A tryptophan flanked by two acidic residues on a beta strand is the landmark of this site, with helices and loops close by. The target is a DUF488 domain-containing protein from Planctomycetota, and the binder is a nanobody. Every structure and binding outcome here comes from computation, not from experiment.

Target sequence: MSVGIKTKSIYDEGTPGEGFRLLVMRRWPRGIRKTRIDEWDRDLSPSLGLLNDWIKKKIHFKEFKKRYVNEMRGSLQRQKIQLLAERAEKETIILLCHEEEDTYCHRKMLKELIDKCR

Starting nanobody: QVQLVETGGGLVQAGGSLRLSCAASGNISLISTMGWFRQAPGKQRELVAAINSTGMTDYADSVKGRFTISRDNTKGSVYLQMNSLKPEDTAVYYCAARWFLLPRDSYNYWGRGTQVTVSS

Here is the predicted structure of the unmutated complex.
Amino acid sequence: MSVGIKTKSIYDEGTPGEGFRLLVMRRWPRGIRKTRIDEWDRDLSPSLGLLNDWIKKKIHFKEFKKRYVNEMRGSLQRQKIQLLAERAEKETIILLCHEEEDTYCHRKMLKELIDKCR
Amino acid sequence: QVQLVETGGGLVQAGGSLRLSCAASGNISLISTMGWFRQAPGKQRELVAAINSTGMTDYADSVKGRFTISRDNTKGSVYLQMNSLKPEDTAVYYCAARWFLLPRDSYNYWGRGTQVTVSS
Repeated sequence: MSVGIKTKSIYDEGTPGEGFRLLVMRRWPRGIRKTRIDEWDRDLSPSLGLLNDWIKKKIHFKEFKKRYVNEMRGSLQRQKIQLLAERAEKETIILLCHEEEDTYCHRKMLKELIDKCR
Repeated sequence: QVQLVETGGGLVQAGGSLRLSCAASGNISLISTMGWFRQAPGKQRELVAAINSTGMTDYADSVKGRFTISRDNTKGSVYLQMNSLKPEDTAVYYCAARWFLLPRDSYNYWGRGTQVTVSS
């Protein structure tokens, strides 16, 4: 029995009972049926401005991480992170976004932020 | 800190239609799921329809094909289109909302209800 926060690409195969599936993206991912997701949250994803700067290579990962963490200090974001931390004490939550790898993805940073509240 | 206000109830003949509206106000950004429940005299309150943040819907078997729930996420409004109404649909209809990450059956905000009466 493993509870807590896990991260996964939305394009990886889901398994029955894997946990509560939270999509953290600004736009709905192409080719994904709504039944794949338990909840869609845009507020815990990077802002469109931040994403644009990252995609257009206007900033490096160090600056992307700094700005993302700062965005997650907003009042709404802190409330949602606290709720996620509380729920993760009792069940597995799967953070989903489109990136294949965690290394440069906000879902890993979000997991770290939630784990610090636990 | 969320208020829910239902409108659109009333008296209608069997076979008719009504559209219920529910307006949410206050701190609505944490609401994940909205829905409609109903309670007839002497019966337990039951789920009629719900719609979550992804637009997925759930309906009671007794209303499938006749009722349609829809949601305007930007306004925090939810609607119930009720067609082909039957006398057994007579009840007080309640709008309900569930906060982000509460258990699926745990609605924590409720409207005061609106009466729907279907006459034969």

Numbering runs sequentially along each chain, with no antibody scheme. Swaps are always in the nanobody, whose binding loops are CDR1, CDR2 and CDR3. Each variant is built from and compared with the reference, the best design so far. At first that is the starting nanobody, which has no reliable modelled position on the target.

Leu30Tyr/Ser53Thr/Phe100Asp changes a residue in each loop, none with known contacts. How should it be ranked against the reference in predicted binding?

Prediction: Below the reference. It has no reliable position either, so contacts cannot explain the drop.

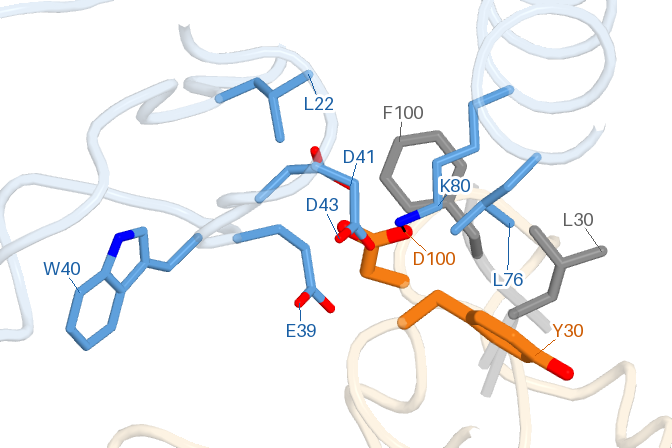
Phe100Asp and Leu30Tyr near target Glu39, Asp41 and Lys80, with old side chains gray, new ones orange and target residues blue. The close-ups each come from a single predicted structure, whose polar contacts are dashed; a bond that most other predictions lack is treated as absent in the text.

Ser32Thr/Phe100Tyr adds a methyl in CDR1 and a hydroxyl in CDR3, where the old residues have no established partners. How does it stack up in modelled binding?

Prediction: Roughly level, and the reference stays. A pose does emerge, with Thr32 against target Glu39, and Tyr100 touching target Lys80 and hydrogen-bonding to Asp41.

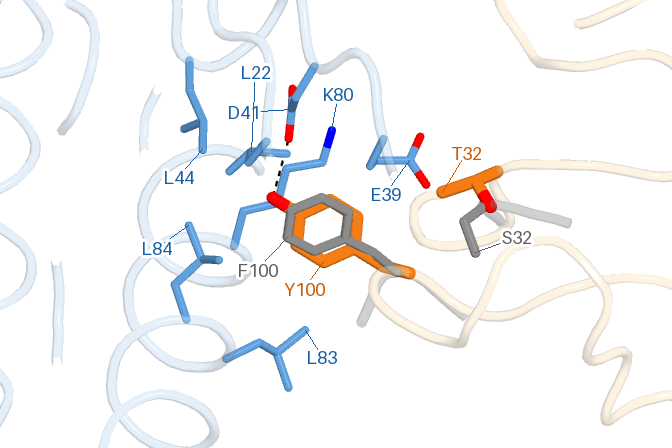
Phe100Tyr and Ser32Thr with target Glu39, Asp41, Lys80 and Leu83.

Phe100Tyr now comes alone, again replacing a ring with no assigned contacts. Is it expected to be a stronger binder than the reference, or a weaker one?

Prediction: Neither; it binds about equally and is not kept. Tyr100 rests on the target's Glu39, Asp41 and Lys80 and bonds to Asp41, so that hydrogen bond does not need Thr32. Nor does it bring a gain here.

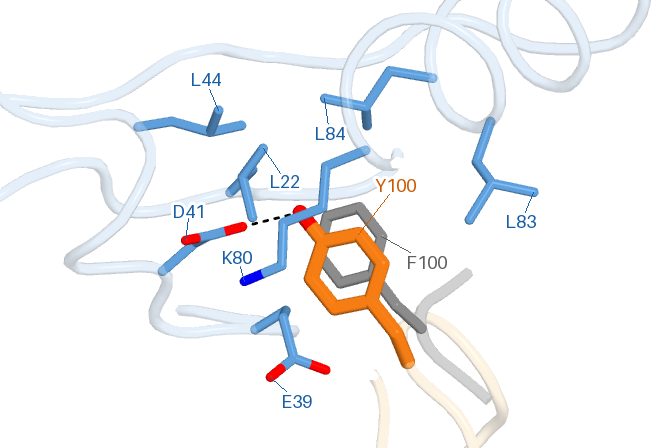
Phe100Tyr with target Leu22, Glu39, Asp41 and Lys80.

Ser32Lys/Met56Val/Leu101Gln adds a charge, shortens a side chain and makes a greasy position polar. The old residues' partners are unknown. Does it sacrifice predicted binding strength?

Prediction: Yes, strength is sacrificed. The variant finds no dependable placement, and no single swap can be blamed.

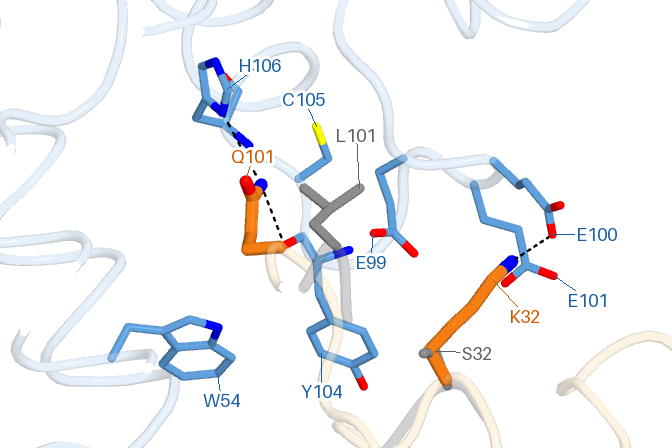
Leu101Gln and Ser32Lys, with the old binder laid onto the new pose, near target Trp54, Glu100, Tyr104 and His106.

Ser29Asp/Ser32Asp/Phe100His puts two acids in CDR1 and a smaller, polar ring in CDR3, all at positions without defined contacts. Where should its computed binding rank?

Prediction: Below the reference, with the pose still unresolved. Extra negative charge may suit a site bearing Glu39 and Asp41 poorly, but that is only a guess.

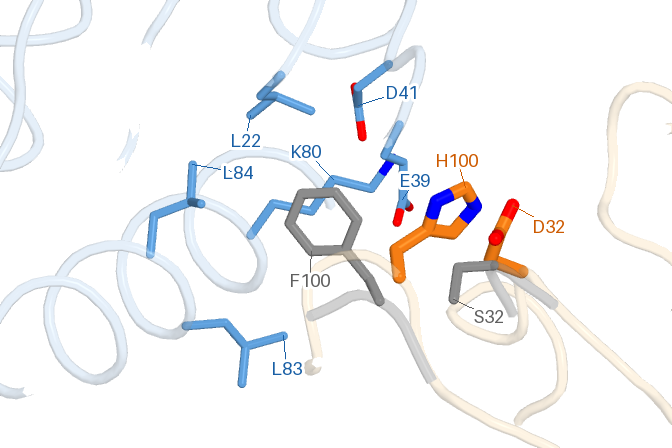
Phe100His and Ser32Asp with target Glu39, Asp41 and Lys80.

Ser32Ala/Leu102Ile removes a hydroxyl and moves a branch point, again with no known contacts at stake. How does it compare in predicted binding?

Prediction: Roughly level. These conservative swaps leave the placement uncertain, and neither is carried forward.

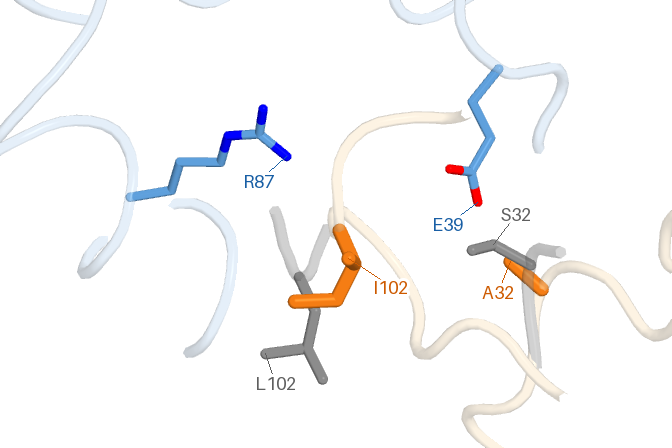
Leu102Ile and Ser32Ala with target Glu39 and Arg87.

Leu101Met trades a branched CDR3 side chain, its partners undefined, for a longer, flexible one. Does the model make this a stronger binder or a weaker one?

Prediction: A far stronger binder, and the new reference. The nanobody now docks convincingly. Met101 nestles among the target's Phe20, Leu83, Leu84 and Arg87, and its backbone hydrogen-bonds to Arg87. An unbranched hydrophobic chain probably fits this patch between strand and helix better than leucine does.

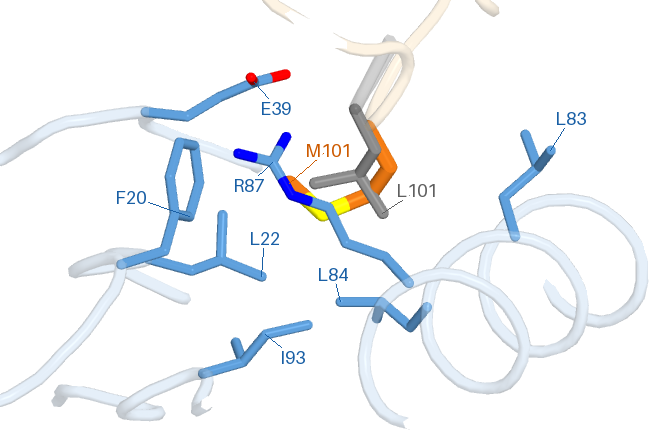
Leu101Met with target Phe20, Leu83, Leu84 and Arg87.

Ser29Pro/Thr54Ser/Phe100Leu touches all three loops. Ser29 lies against target Leu76, while Thr54 meets Trp28, Ile37 and Glu39 and makes a backbone hydrogen bond to Lys34. Phe100 sits among the target's Leu22, Glu39, Asp41, Leu44, Lys80, Leu83 and Leu84. Do the swaps cost predicted strength?

Prediction: Yes, a great deal, and the pose dissolves. Losing the well-surrounded ring is a plausible cause, though the proline or the missing threonine methyl could also matter.

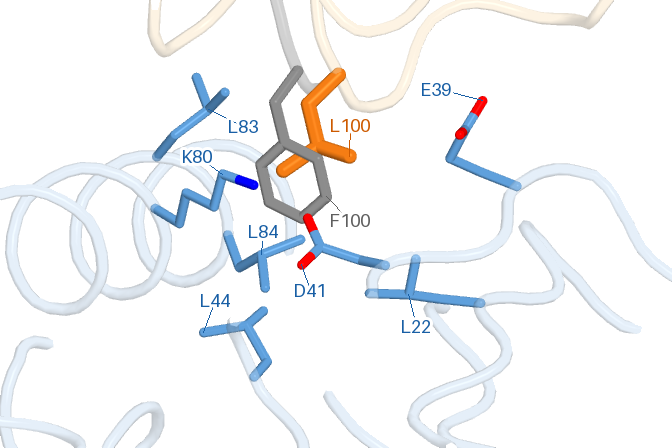
Phe100Leu with target Leu22, Leu44, Lys80 and Leu84.

Asn27His/Met101Gln replaces an asparagine that only grazes target Gln79 and the methionine lodged by Phe20, Leu83 and Leu84. How should it be ranked in modelled binding?

Prediction: Far below the reference, with no trustworthy pose. Glutamine is about as long as methionine, but its amide likely fares badly among hydrophobic neighbours. The histidine's share is not isolated.

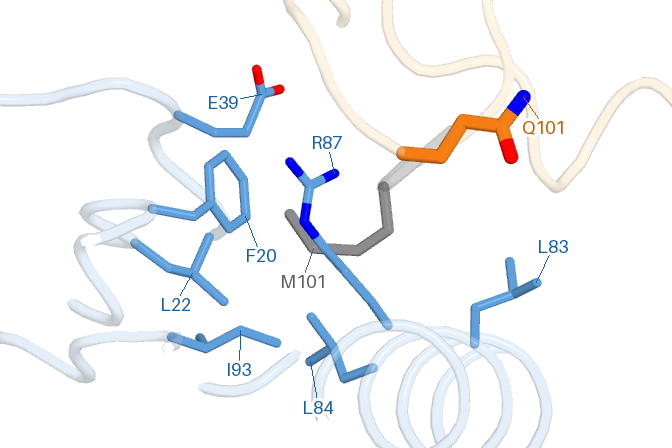
Met101Gln with target Phe20, Leu22, Leu84 and Ile93.

Phe100Tyr returns, this time beside Met101. The phenylalanine it replaces touches the target's Leu22, Leu44, Leu83 and Leu84 as well as Glu39, Asp41 and Lys80. How does the variant stack up in computed binding?

Prediction: Far behind. The model can no longer place the nanobody with confidence. A swap that was neutral in the starting design is costly here, perhaps because this pose leaves no room for a hydroxyl among the leucines.

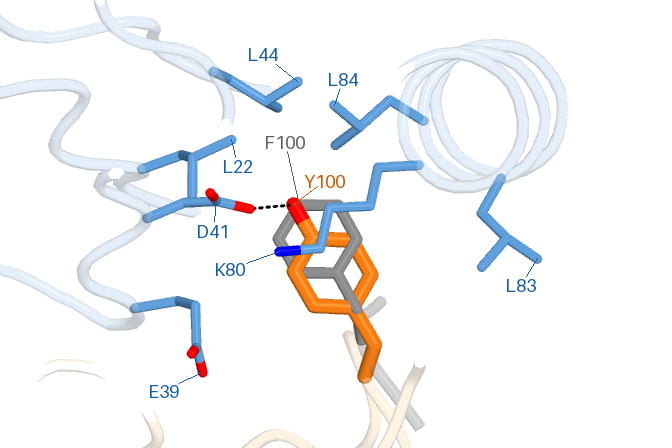
Phe100Tyr with target Leu22, Asp41, Leu44 and Leu84.

Leu30Phe/Thr54Tyr/Phe100Tyr combines that swap with two added rings. Leu30 leans on the target helix at Leu76, Gln79 and Lys80, Thr54 sits by Trp28, Lys34, Ile37 and Glu39, and Phe100 is among its leucines. Is a stronger or a weaker binder predicted?

Prediction: A stronger binder, which becomes the reference. The pose shifts. Phe30 keeps the helix contacts and adds target Leu83. Tyr54 lies along Trp40, Asp41 and Arg42, hydrogen-bonding to the backbone of Trp40 and Arg42. Tyr100 leaves Leu22, Leu44 and Leu84 and bonds to Asp41.

Elsewhere, the nanobody's Ser32 bonds to target Glu39, Thr57 makes a backbone bond to Lys34, and Met56 moves from Thr35 to Trp40. Ser29 loses target Leu76, and Ser53 its bond to the Trp40 backbone. Since Tyr100 alone was harmful, one or both added rings probably favor a pose that accommodates its hydroxyl.

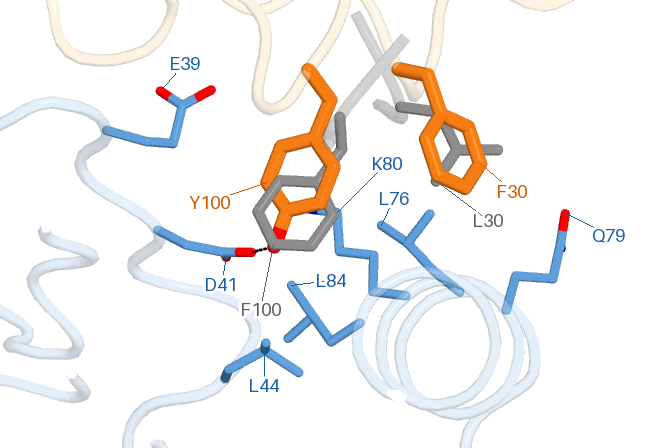
Phe100Tyr and Leu30Phe with target Asp41, Leu76, Gln79 and Lys80.

Met101Leu restores the original residue. Met101 now touches the target's Phe20, Leu22, Glu39, Leu83, Leu84 and Ile93, with backbone hydrogen bonds to Glu39 and Arg87. Is predicted strength sacrificed?

Prediction: Yes. Leu101 keeps Phe20, Leu84 and the Arg87 bond, but loses Leu22, Leu83, Ile93 and Glu39. This single swap supports the idea that methionine's reach matters, beyond simply being hydrophobic.

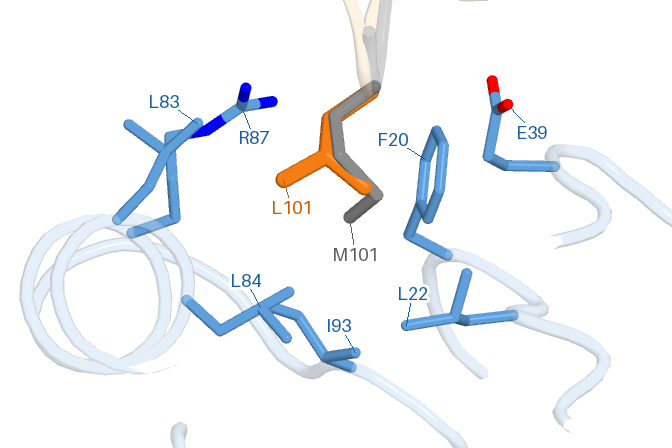
Met101Leu with target Phe20, Leu22, Arg87 and Ile93.

Asn52Met/Arg104His alters CDR2 and CDR3. Asn52 only brushes target Trp40, whereas Arg104 rests against Asp38 and hydrogen-bonds to the backbone of Lys34. Where should the variant rank in expected binding?

Prediction: Below the reference. Neither new residue keeps a lasting hold on the target, and Tyr54 loses its bond to the Trp40 backbone. Histidine probably lacks arginine's reach, though either swap could contribute.

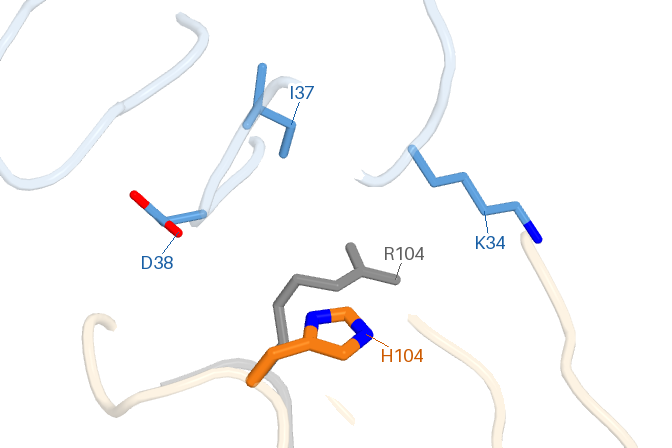
Arg104His with target Lys34, Ile37 and Asp38.

Ser53Arg/Leu102Ala enlarges a serine that has no persistent target contact and trims a leucine that just skims target Phe20 and Asp38. How does it compare in modelled binding?

Prediction: Ahead, and both swaps join the reference. Arg53 has no stable partner on the target, and Ala102 skims the same residues as before, so their own contacts do not explain the gain. The effect may be indirect: the nanobody's Arg98 gains a hydrogen bond to the backbone of target Asp38, while Ser32 loses its bond to Glu39.

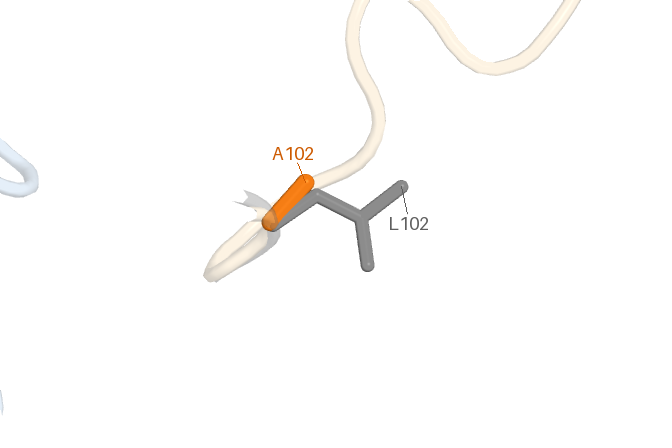
Leu102Ala, with no target residue close enough to be drawn.

Tyr54Asn/Tyr100Phe/Met101Leu replaces the tyrosine bonded to the backbone of target Trp40 and Arg42, the tyrosine bonded to Asp41, and the methionine that reaches Leu22 and Ile93. Should we expect a stronger binder or a weaker one?

Prediction: A much weaker one. Asn54 still touches Trp40 and Arg42 and bonds to Arg42, but the bonds to the target backbone are gone. Phe100 has no hydroxyl for Asp41, and Leu101 gives up Leu22, Glu39, Leu84 and Ile93. Ser32 regains its Glu39 bond, apparently too little to offset the combined losses.

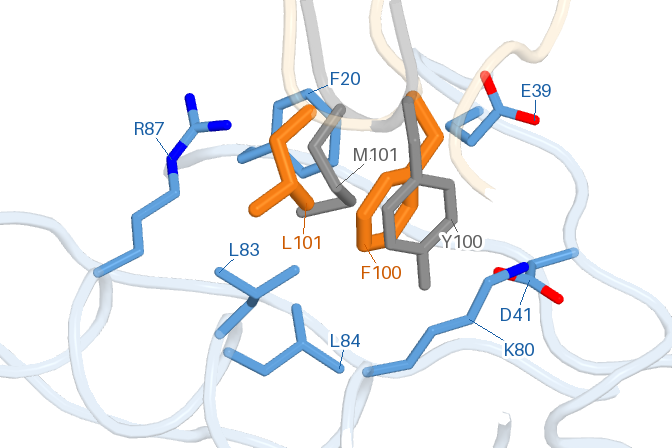
Met101Leu and Tyr100Phe with target Phe20, Asp41, Leu83 and Arg87.

Asn52Arg puts a long, positive side chain where asparagine lightly touches target Trp40. Does it give up computed binding strength?

Prediction: Yes, strength is lost. Arg52 makes only glancing contact with the target's Trp28 and Lys34. Its charge may be unwelcome near that lysine, but the methionine variant also fell behind, so a compact residue may simply fit better here.

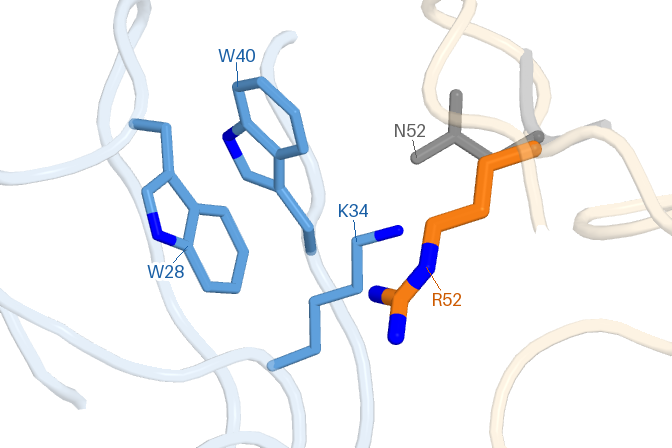
Asn52Arg with target Trp28, Lys34 and Trp40.

Phe30Leu/Ser32Lys changes CDR1 alone. Phe30 covers the target's Leu76, Gln79, Lys80 and Leu83, and Ser32 is in faint contact with Glu39. How should it be ranked in predicted binding?

Prediction: Far below the reference, and the pose becomes unreliable. Leu30 served an earlier pose, but this one may depend on the ring. Lysine may also be too bulky at position 32, despite the nearby acid. The two effects cannot be separated.

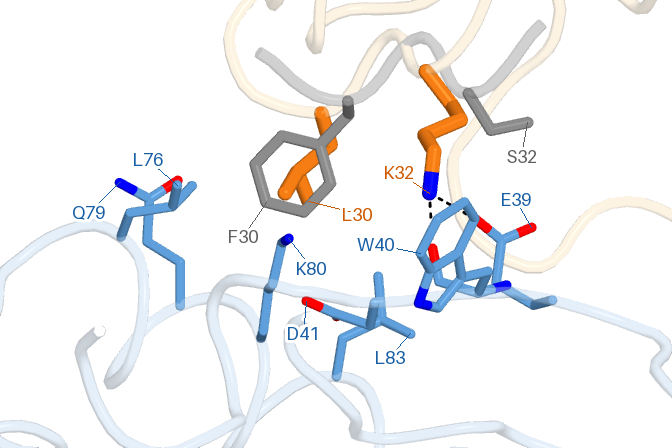
Phe30Leu and Ser32Lys with target Glu39, Leu76, Lys80 and Leu83.

The best design overall is therefore Leu30Phe/Ser53Arg/Thr54Tyr/Phe100Tyr/Leu101Met/Leu102Ala. It is predicted to bind far better than the start, with a confidently modelled interface.

Final nanobody: QVQLVETGGGLVQAGGSLRLSCAASGNISFISTMGWFRQAPGKQRELVAAINRYGMTDYADSVKGRFTISRDNTKGSVYLQMNSLKPEDTAVYYCAARWYMAPRDSYNYWGRGTQVTVSS

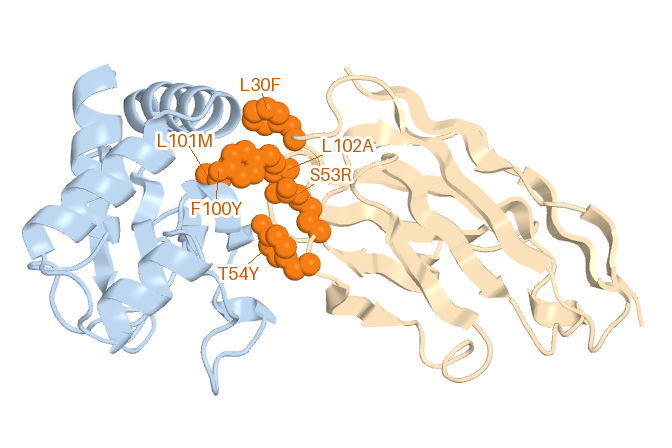
The whole final complex, with the target pale blue, the binder pale orange and side chains that differ from the start as orange spheres.

What does this target want? The predictions most clearly favor a long, flexible hydrophobic side chain at nanobody position 101, where methionine reaches the target's Phe20, Leu22, Leu84 and Ile93 while its backbone bonds to Glu39 and Arg87. They also favor three rings as a set: Phe30 on the target helix from Leu76 to Leu83, Tyr54 bonding to the backbone of Trp40 and Arg42, and Tyr100 bonding to Asp41. That last tyrosine appears only in improved designs that carry the other two.

Around this core, the nanobody's Arg98 forms a salt bridge with target Glu39, and Arg104 lies against Thr35 and Asp38. Met56 meets target Trp28, Lys34 and Trp40, and Thr57 makes a backbone bond to Lys34. Arg53 and Ala102 are favored as a pair, for unclear reasons.

The predictions argue against leucine at 101, arginine at 52, and Tyr100 without its companion rings. More tentatively, since these swaps came only in groups, they discourage glutamine at 101, smaller or charged residues at 100, long side chains or charges at 32, and giving up Arg104.